Side-chain replacements in a minibinder against a Fis family transcriptional regulator

The target is a Fis family transcriptional regulator from Burkholderiaceae.

Target sequence: MDQASVREQSLAYHLALATCRNGHGNGHLCNELMRAIYVAWFLQQAGYGNEPVEKFKTTEHAIEDALARAHESNEWLLAGDAMPAFEGLLALHDSQLAVAPLHKIIEAERRLKHFLAGTASSPIPETDRGDF

Starting binder sequence: MNAFEKVLAEAVKEVSEKYGTEGVEIEPSLYKDFAAIVFAVLAYYEMEKKDGPVPEDELKRWAKTLFRHAEGFGLSPDQAAVIIKDVLEEVNQ

A model of the two together, with the target as the first chain:
């Protein structure tokens, strides 16, 4: 993507993160963060990036917890201890959008659309801890 | 003021002329939390300008993004303009 588009998208994600951290988030902002995290995951699987899977699971769990809390109490809040993981993955995603060929980005977005249309709860595998 | 602060100041002026900002009331916790978002976008600009000037048309889109986030807070445009103005005054003095 061109630099202007990368910066505009990056700003939108950073503001969504800050807003959801402050407790003023909503379903739209949490969904935007979820989409960024999942597209970043698909682009990493396509060879763009090398972040540990635990970082992706940390941010996914934080979003899932916020959605569950909002369902019960209308509070859309991301846990503060997940912020370093979110910041790291948003930085990864900025690099992916700048470096990856456009057809790879389109393919990753198509994979996201396919995942959202299906019934799977997550495109990200569980960690390698091997816990039951 | 830097280039992004000038763009924000112009956006605030346009909103203030359209809606007015006299006697605008804002809940203190909401004021505090959105002011933090305004500081965050100013910090984002400082990081991005290290790679060279950011074109004005991009900065105008960033200002629109900031006002859209204000809607998510439940802030009216005039309330958002008041907070942005106050932050701009604070960072320039």
């Amino acid at each position: 993507m061109d630099q202007a588009s990368v910066r505009e998208q990056s700003l939108a994600y950073h503001l969504a993160l800050a807003t959801c951290r402050n407790g003023h988030g909503n379903g739209h902002l949490c969904n935007e963060l979820m989409r960024a995290i999942y597209v970043a995951w698909f682009l990493q699987q396509a060879g763009y990036g090398n972040e540990p899977v635990e970082k992706f699971k940390t941010t996914e769990h934080a979003i899932e917890d916020a959605l569950a809390r909002a369902h019960e109490s209308n509070e859309w809040l991301l846990a503060g201890d997940a912020m370093p993981a979110f910041e790291g993955l948003l930085a990864l995603h900025d690099s992916q959008l700048a470096v990856a060929p456009l057809h790879k980005i389109i393919e990753a977005e198509r994979r996201l659309k396919h995942f959202l249309a299906g019934t799977a709860s997550s495109p990200i595998p569980e960690t390698d801890r091997g816990d039951f | 003021m830097n280039a992004f602060e000038k763009v924000l100041a112009e956006a605030v002026k346009e909103v203030s002329e359209k809606y007015g900002t006299e006697g605008v009331e804002i809940e203190p916790s909401l004021y505090k939390d959105f002011a933090a978002i305004v500081f965050a976008v100013l910090a984002y600009y400082e990081m991005e300008k290290k790679d060279g000037p950011v074109p004005e048309d991009e900065l105008k889109r960033w200002a629109k993004t900031l006002f859209r986030h204000a809607e998510g807070f439940g802030l009216s445009p005039d309330q958002a303009a008041v907070i942005i103005k106050d932050v701009l005054e604070e960072v320039n003095q």

All structures and binding outcomes here are computer predictions, not measurements.

1. Is the Asp33→Ala variant a poorer binder than the starting design? No, it is predicted to be a far better one. Asp33, on the binder's second helix, lies against target Asn22 and hydrogen-bonds to target His24. Alanine still touches His24 and makes a backbone hydrogen bond with Asn22, suggesting that a small, uncharged residue fits this spot better. This variant becomes the parent sequence, the best design so far, on which further replacements are made.

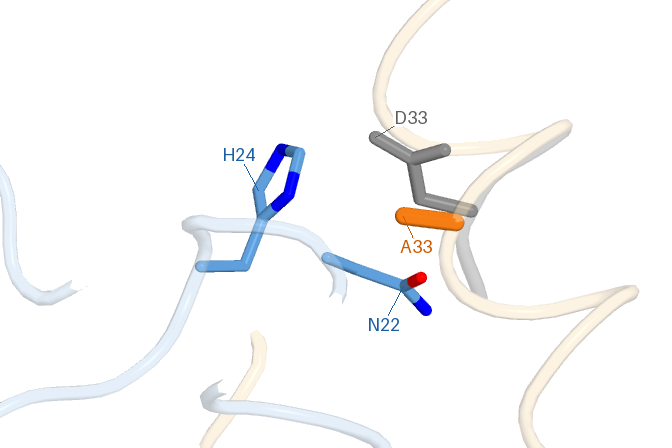
Asp33→Ala, with the old side chain in gray, the new one in orange, and target Asn22 and His24 in blue. The close-ups each come from a single predicted structure, whose polar contacts are dashed; some don't hold up in repeat predictions, and the text doesn't count them.

2. Does Ala40→Ser give better affinity than the parent sequence has? No, predicted affinity is about equal. Either residue on helix 2 only grazes target Ala18, and the added hydroxyl finds no partner on the target. Ala40 stays.

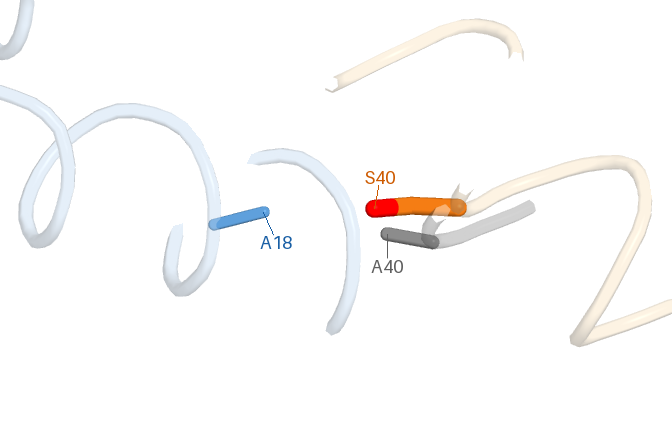
Ala40→Ser beside target Ala18.

3. Does Arg61→Lys make the binder stick better? No, modelled binding stays roughly where it was. Arg61, on helix 3, forms a salt bridge with target Glu8, which the shorter lysine hardly reaches. That bridge appears dispensable, though the parent sequence keeps arginine.

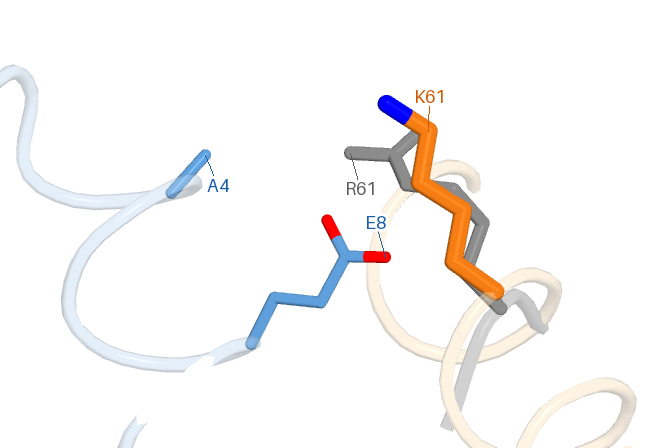
Arg61→Lys with target Ala4 and Glu8.

4. True or false: Ile37→Lys costs the binder some of its binding. True, and the predicted loss is large. Ile37, on helix 2, rests against target Ala18 and Thr19, whereas the lysine variant cannot be placed reliably on the target. Burying a long, charged side chain is a plausible cost, but there are no dependable new contacts to confirm it. The variant is dropped.

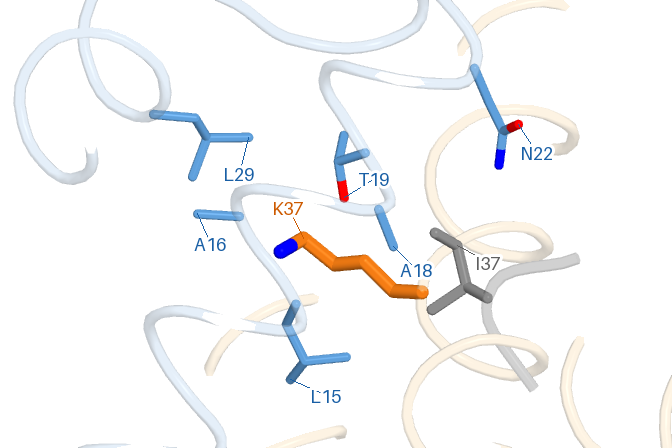
Ile37→Lys with target Leu15, Ala18, Thr19 and their neighbors.

5. Should the Ile37→Ala/Val41→Ala variant bind worse than the parent sequence? No, it is expected to bind far better. On helix 2, Ile37 meets target Ala18 and Thr19, and Val41 meets target Leu11; the alanines only skim this surface. Binder Ser29 gains hydrogen bonds to target His24, and binder Glu48 no longer sits near the like-charged target Asp94, although binder Ala33 and Phe73 give up contacts. Less bulk may let the helix settle more favorably. Both replacements are carried forward, their separate shares unknown.

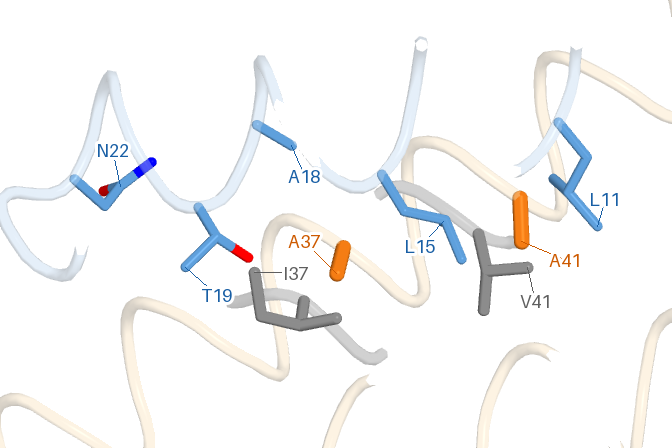
Ile37→Ala/Val41→Ala facing target Leu11, Leu15, Ala18, Thr19 and Asn22.

6. Does the Glu48→Ile variant bind more tightly than the parent sequence? No, computed binding is essentially unchanged. Both side chains lean from helix 2 onto target Arg7, so the negative charge seems to add little despite its positive neighbor. The replacement is not kept.

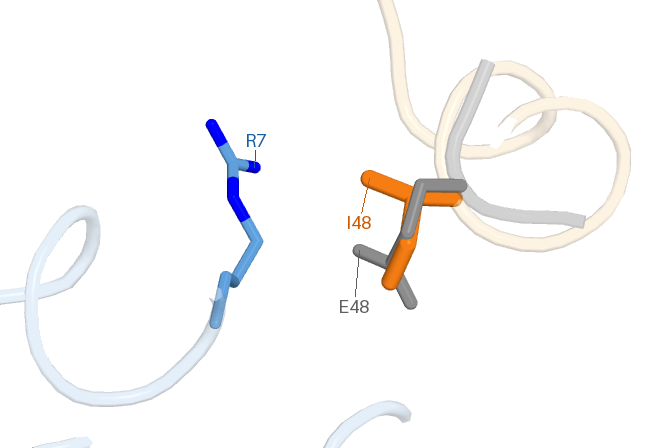
Glu48→Ile next to target Arg7.

7. Is the Ala41→Ile variant a poorer binder than the parent sequence? Yes, it is predicted to be far poorer. Isoleucine presses on target Leu11, which alanine only brushes, but binder Ser29 and Leu30 lose contacts with target His24. A branched side chain here probably props helix 2 away from the His24 loop, outweighing a new contact between binder Val54 and target Arg7. Ala41 stays.

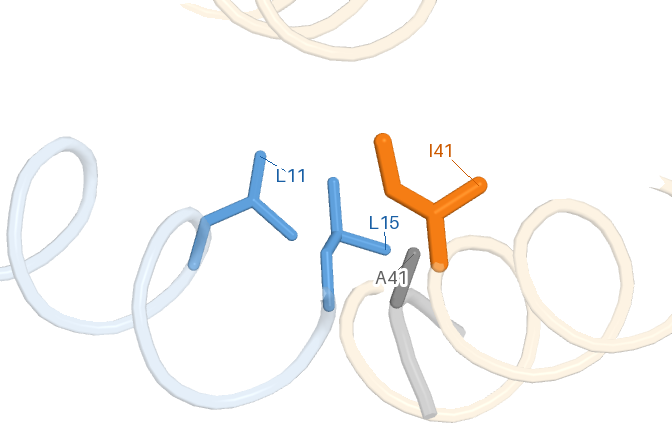
Ala41→Ile with target Leu11 and Leu15.

8. Does Ser29→Glu/Thr65→Leu give better affinity than the parent sequence has? No, predicted affinity is about equal. On helix 2, Glu29 keeps the backbone hydrogen bond to target His24 but loses serine's side-chain bond. On helix 3, Leu65 still meets target Leu11 and trades threonine's hydrogen bond to target Glu8 for nonpolar contact with target Ala12 and Leu15. Gains and losses may cancel, and neither replacement is kept.

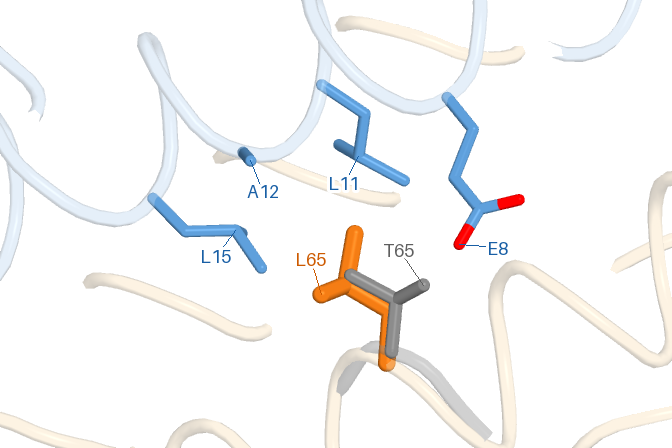
Thr65→Leu among target Glu8, Leu11, Ala12 and Leu15.

9. Does Arg68→Lys/Phe73→Trp make the binder stick better? No, it makes modelled binding worse. Both positions lie on helix 3. Lys68 loses arginine's salt bridge with target Glu8. Trp73 spreads beyond phenylalanine's partner, target Thr19, onto target His24, Gly25 and Leu29, while binder Ser29 lets go of His24. The lost bridge, crowding by the larger ring, or both could be responsible. The parent sequence stands.

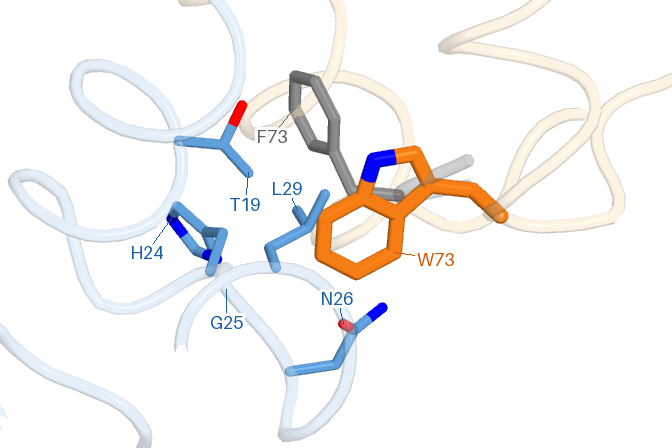
Phe73→Trp with target Thr19, His24, Gly25, Asn26 and Leu29.

10. Should the Ala37→Leu/Tyr44→Glu variant bind worse than the parent sequence? Yes, it is expected to bind far worse. Tyr44, on helix 2, hydrogen-bonds to the backbone of target Arg7 and nestles against target Ser10, Leu11 and His14; glutamate makes only glancing contact with target Leu11 and Leu15. Binder Leu37 presses on Leu15, the binder shifts, and its Ser29 leaves target His24. Losing the ring and adding bulk at position 37 may both hurt, and neither replacement is kept.

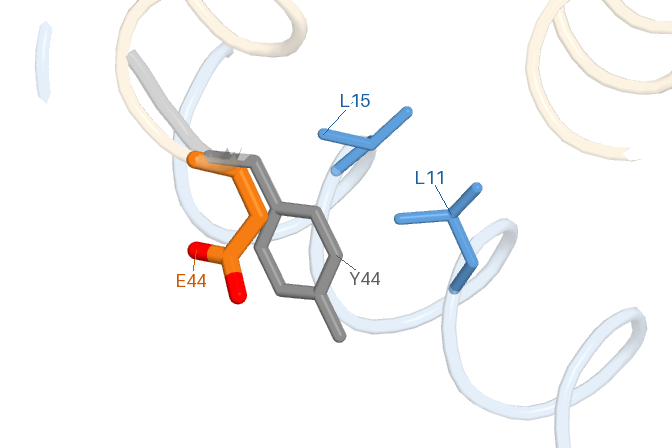
Tyr44→Glu near target Leu11 and Leu15, with the old binder laid onto the new pose.

11. Does the Gly72→Asn variant bind more tightly than the parent sequence? No, computed binding is essentially unchanged. Gly72, on helix 3, scarcely meets target Asn26. Asparagine makes a backbone hydrogen bond there and also bonds to target His28. Such polar contacts may only repay the cost of displacing water. Gly72 stays.

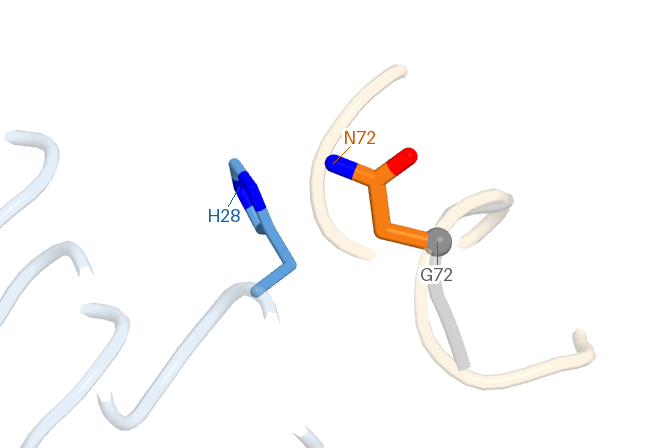
Gly72→Asn beside target His28.

12. Is the Glu48→Phe/Val91→Leu variant a poorer binder than the parent sequence? No, it is predicted to be equivalent. Phe48 keeps the contact with target Arg7 and also reaches target Leu97, with no evident benefit. Position 91, on binder helix 4, makes no lasting contact with the target as either residue. The parent sequence is unchanged.

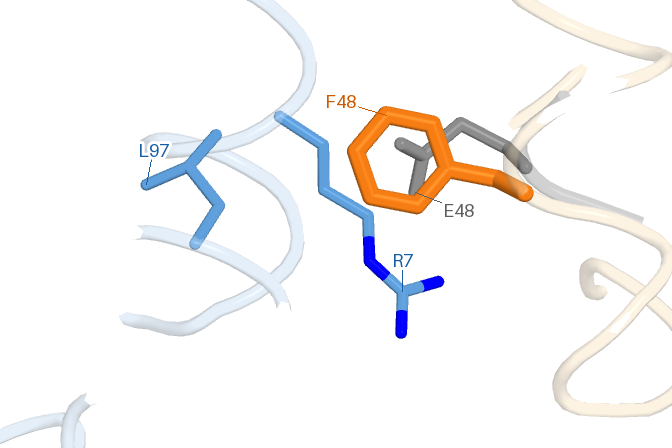
Glu48→Phe with target Arg7 and Leu97.

13. Does Ala33→Gln give better affinity than the parent sequence has? No, predicted affinity is poorer. Alanine simply rests against target His24, while glutamine adds a hydrogen bond to that residue's backbone and touches target Thr19. Binder Ser29, however, loses its hold on His24, so the longer side chain seems to displace a more useful interaction. Ala33 stays.

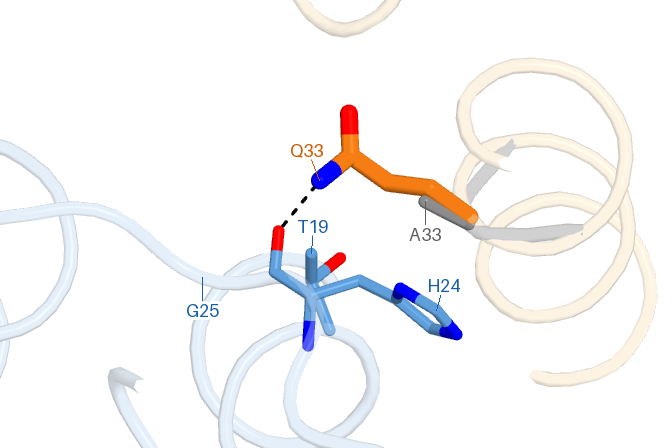
Ala33→Gln with target Thr19, His24 and Gly25, the old binder superimposed on the new pose.

14. Does Glu48→Leu/Phe73→Ile make the binder stick better? Yes, it improves modelled binding. Each position keeps its partner, target Arg7 for Leu48 and target Thr19 for Ile73. Binder Leu30 gains a backbone hydrogen bond to target His24 and binder Ala37 closes onto target Leu15, while binder Ser29 and His69 lose some contact. Since the earlier replacements at 48 make little difference, the smaller residue at 73 may be what permits this fit, but no variant tests it alone. Both enter the parent sequence.

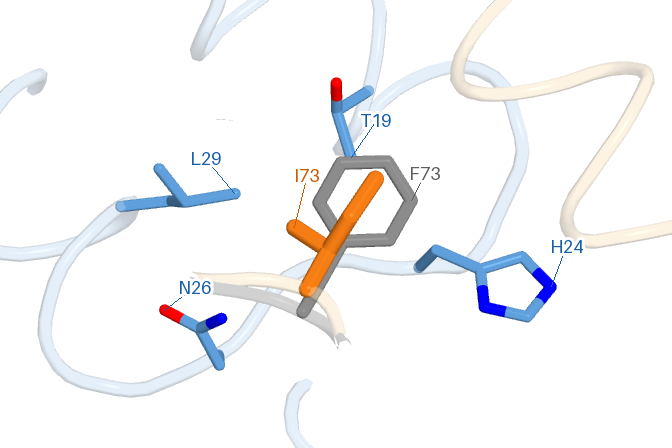
Phe73→Ile with target Thr19, His24, Asn26 and Leu29.

15. True or false: Phe4→Leu/Lys32→Glu costs the binder some of its binding. False; predicted binding is retained. Position 4, on binder helix 1, has no stable target contact before or after. Position 32, on helix 2, only grazes target Asn22 with either charge, which probably explains the indifference. Neither replacement is carried forward.

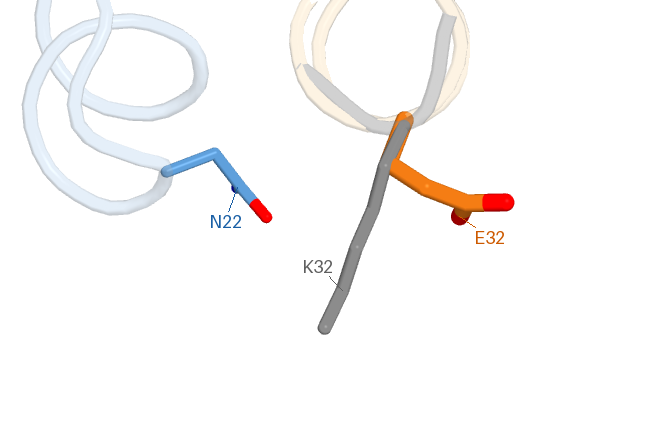
Lys32→Glu near target Asn22.

16. Should the Ala36→Ser/His69→Arg variant bind worse than the parent sequence? Yes, it is expected to bind worse. On helix 2, Ser36 turns a faint contact with target Asn22 into a hydrogen bond. On helix 3, Arg69 still touches target Leu15 and Leu29, but exchanges histidine's hydrogen bond to target Thr19 for one to the backbone of target Ala12 and a salt bridge with target Glu32. Binder Leu30, Ala37 and Arg61 lose interactions with target His24, Leu15 and Ser5, respectively, so the new bonds may come at the expense of overall fit. Both replacements are dropped.

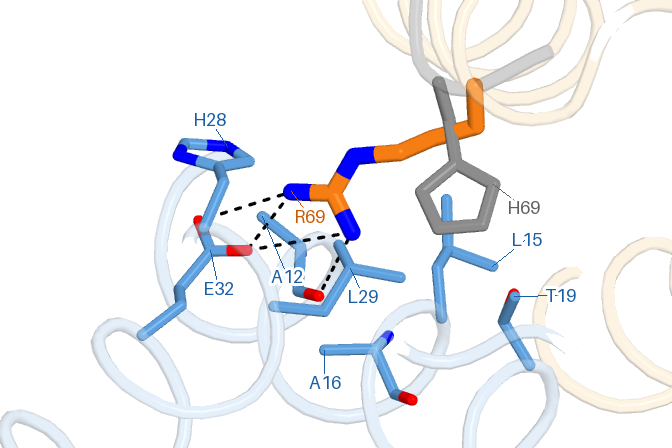
His69→Arg with target residues including Ala12, Leu15, Thr19, Leu29 and Glu32.

17. Does the Leu66→Ala variant bind more tightly than the parent sequence? No, computed binding is essentially unchanged. Shortening this helix 3 side chain removes most of its contact with target Leu15, and binder Arg61 loses its hydrogen bond to target Ser5. Neither interaction seems essential. Leu66 stays.

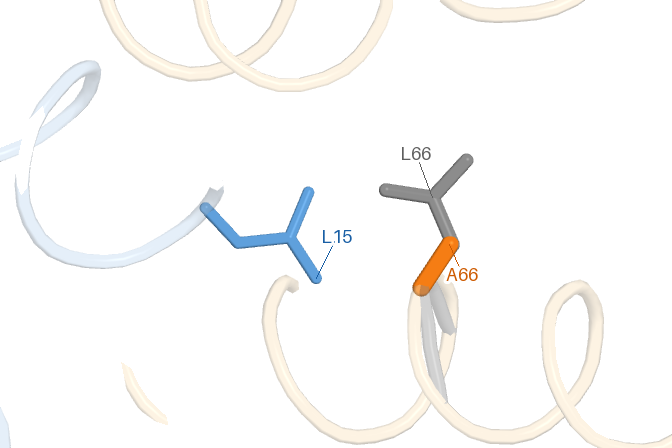
Leu66→Ala beside target Leu15.

18. Is the Leu48→Val variant a poorer binder than the parent sequence? No, it is predicted to be equivalent. Valine lies against target Arg7 as leucine does, consistent with a position that accepts varied side chains. Leu48 stays.

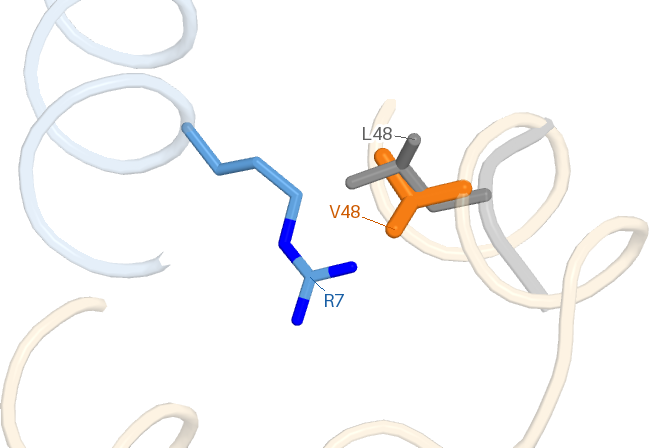
Leu48→Val next to target Arg7.

The best design overall is variant 14, which carries Asp33→Ala/Ile37→Ala/Val41→Ala/Glu48→Leu/Phe73→Ile and is predicted to bind far better than the start, with a confidently modelled interface.

Final binder sequence: MNAFEKVLAEAVKEVSEKYGTEGVEIEPSLYKAFAAAVFAALAYYEMLKKDGPVPEDELKRWAKTLFRHAEGIGLSPDQAAVIIKDVLEEVNQ

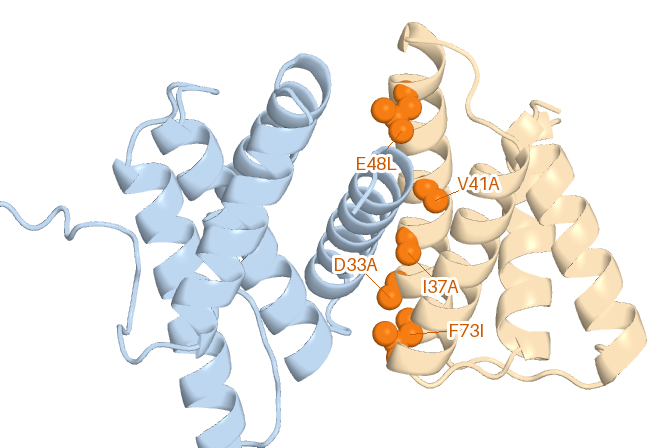
The final complex, with the target in pale blue, the binder in pale orange, and side chains that differ from the start as orange spheres.

What does this target want from a binder? The predictions favor small side chains along helix 2: alanine at 33, 37 and 41, facing target His24, Leu15 and Leu11. These appear to leave room for binder Ser29 and Leu30 to hydrogen-bond to His24. Farther along, binder Tyr44 supplies an aromatic ring against target Ser10, Leu11 and His14 and a hydrogen bond to the target backbone.

On helix 3, the favored design has histidine at 69 and a medium-sized nonpolar residue at 73, both meeting target Thr19. Binder Glu58 pairs with target Arg7, and binder Arg61 and Arg68 with target Glu8, though lysine serves at 61. Position 48 accepts acidic, aliphatic or aromatic side chains, and 66 can shrink to alanine.

The predictions disfavor aspartate or glutamine at binder position 33, lysine at 37 and isoleucine at 41, as well as the pairs Ala37→Leu/Tyr44→Glu, Arg68→Lys/Phe73→Trp and Ala36→Ser/His69→Arg. Above all, they favor preserving the fit against the target's His24 loop over adding local contacts with larger side chains.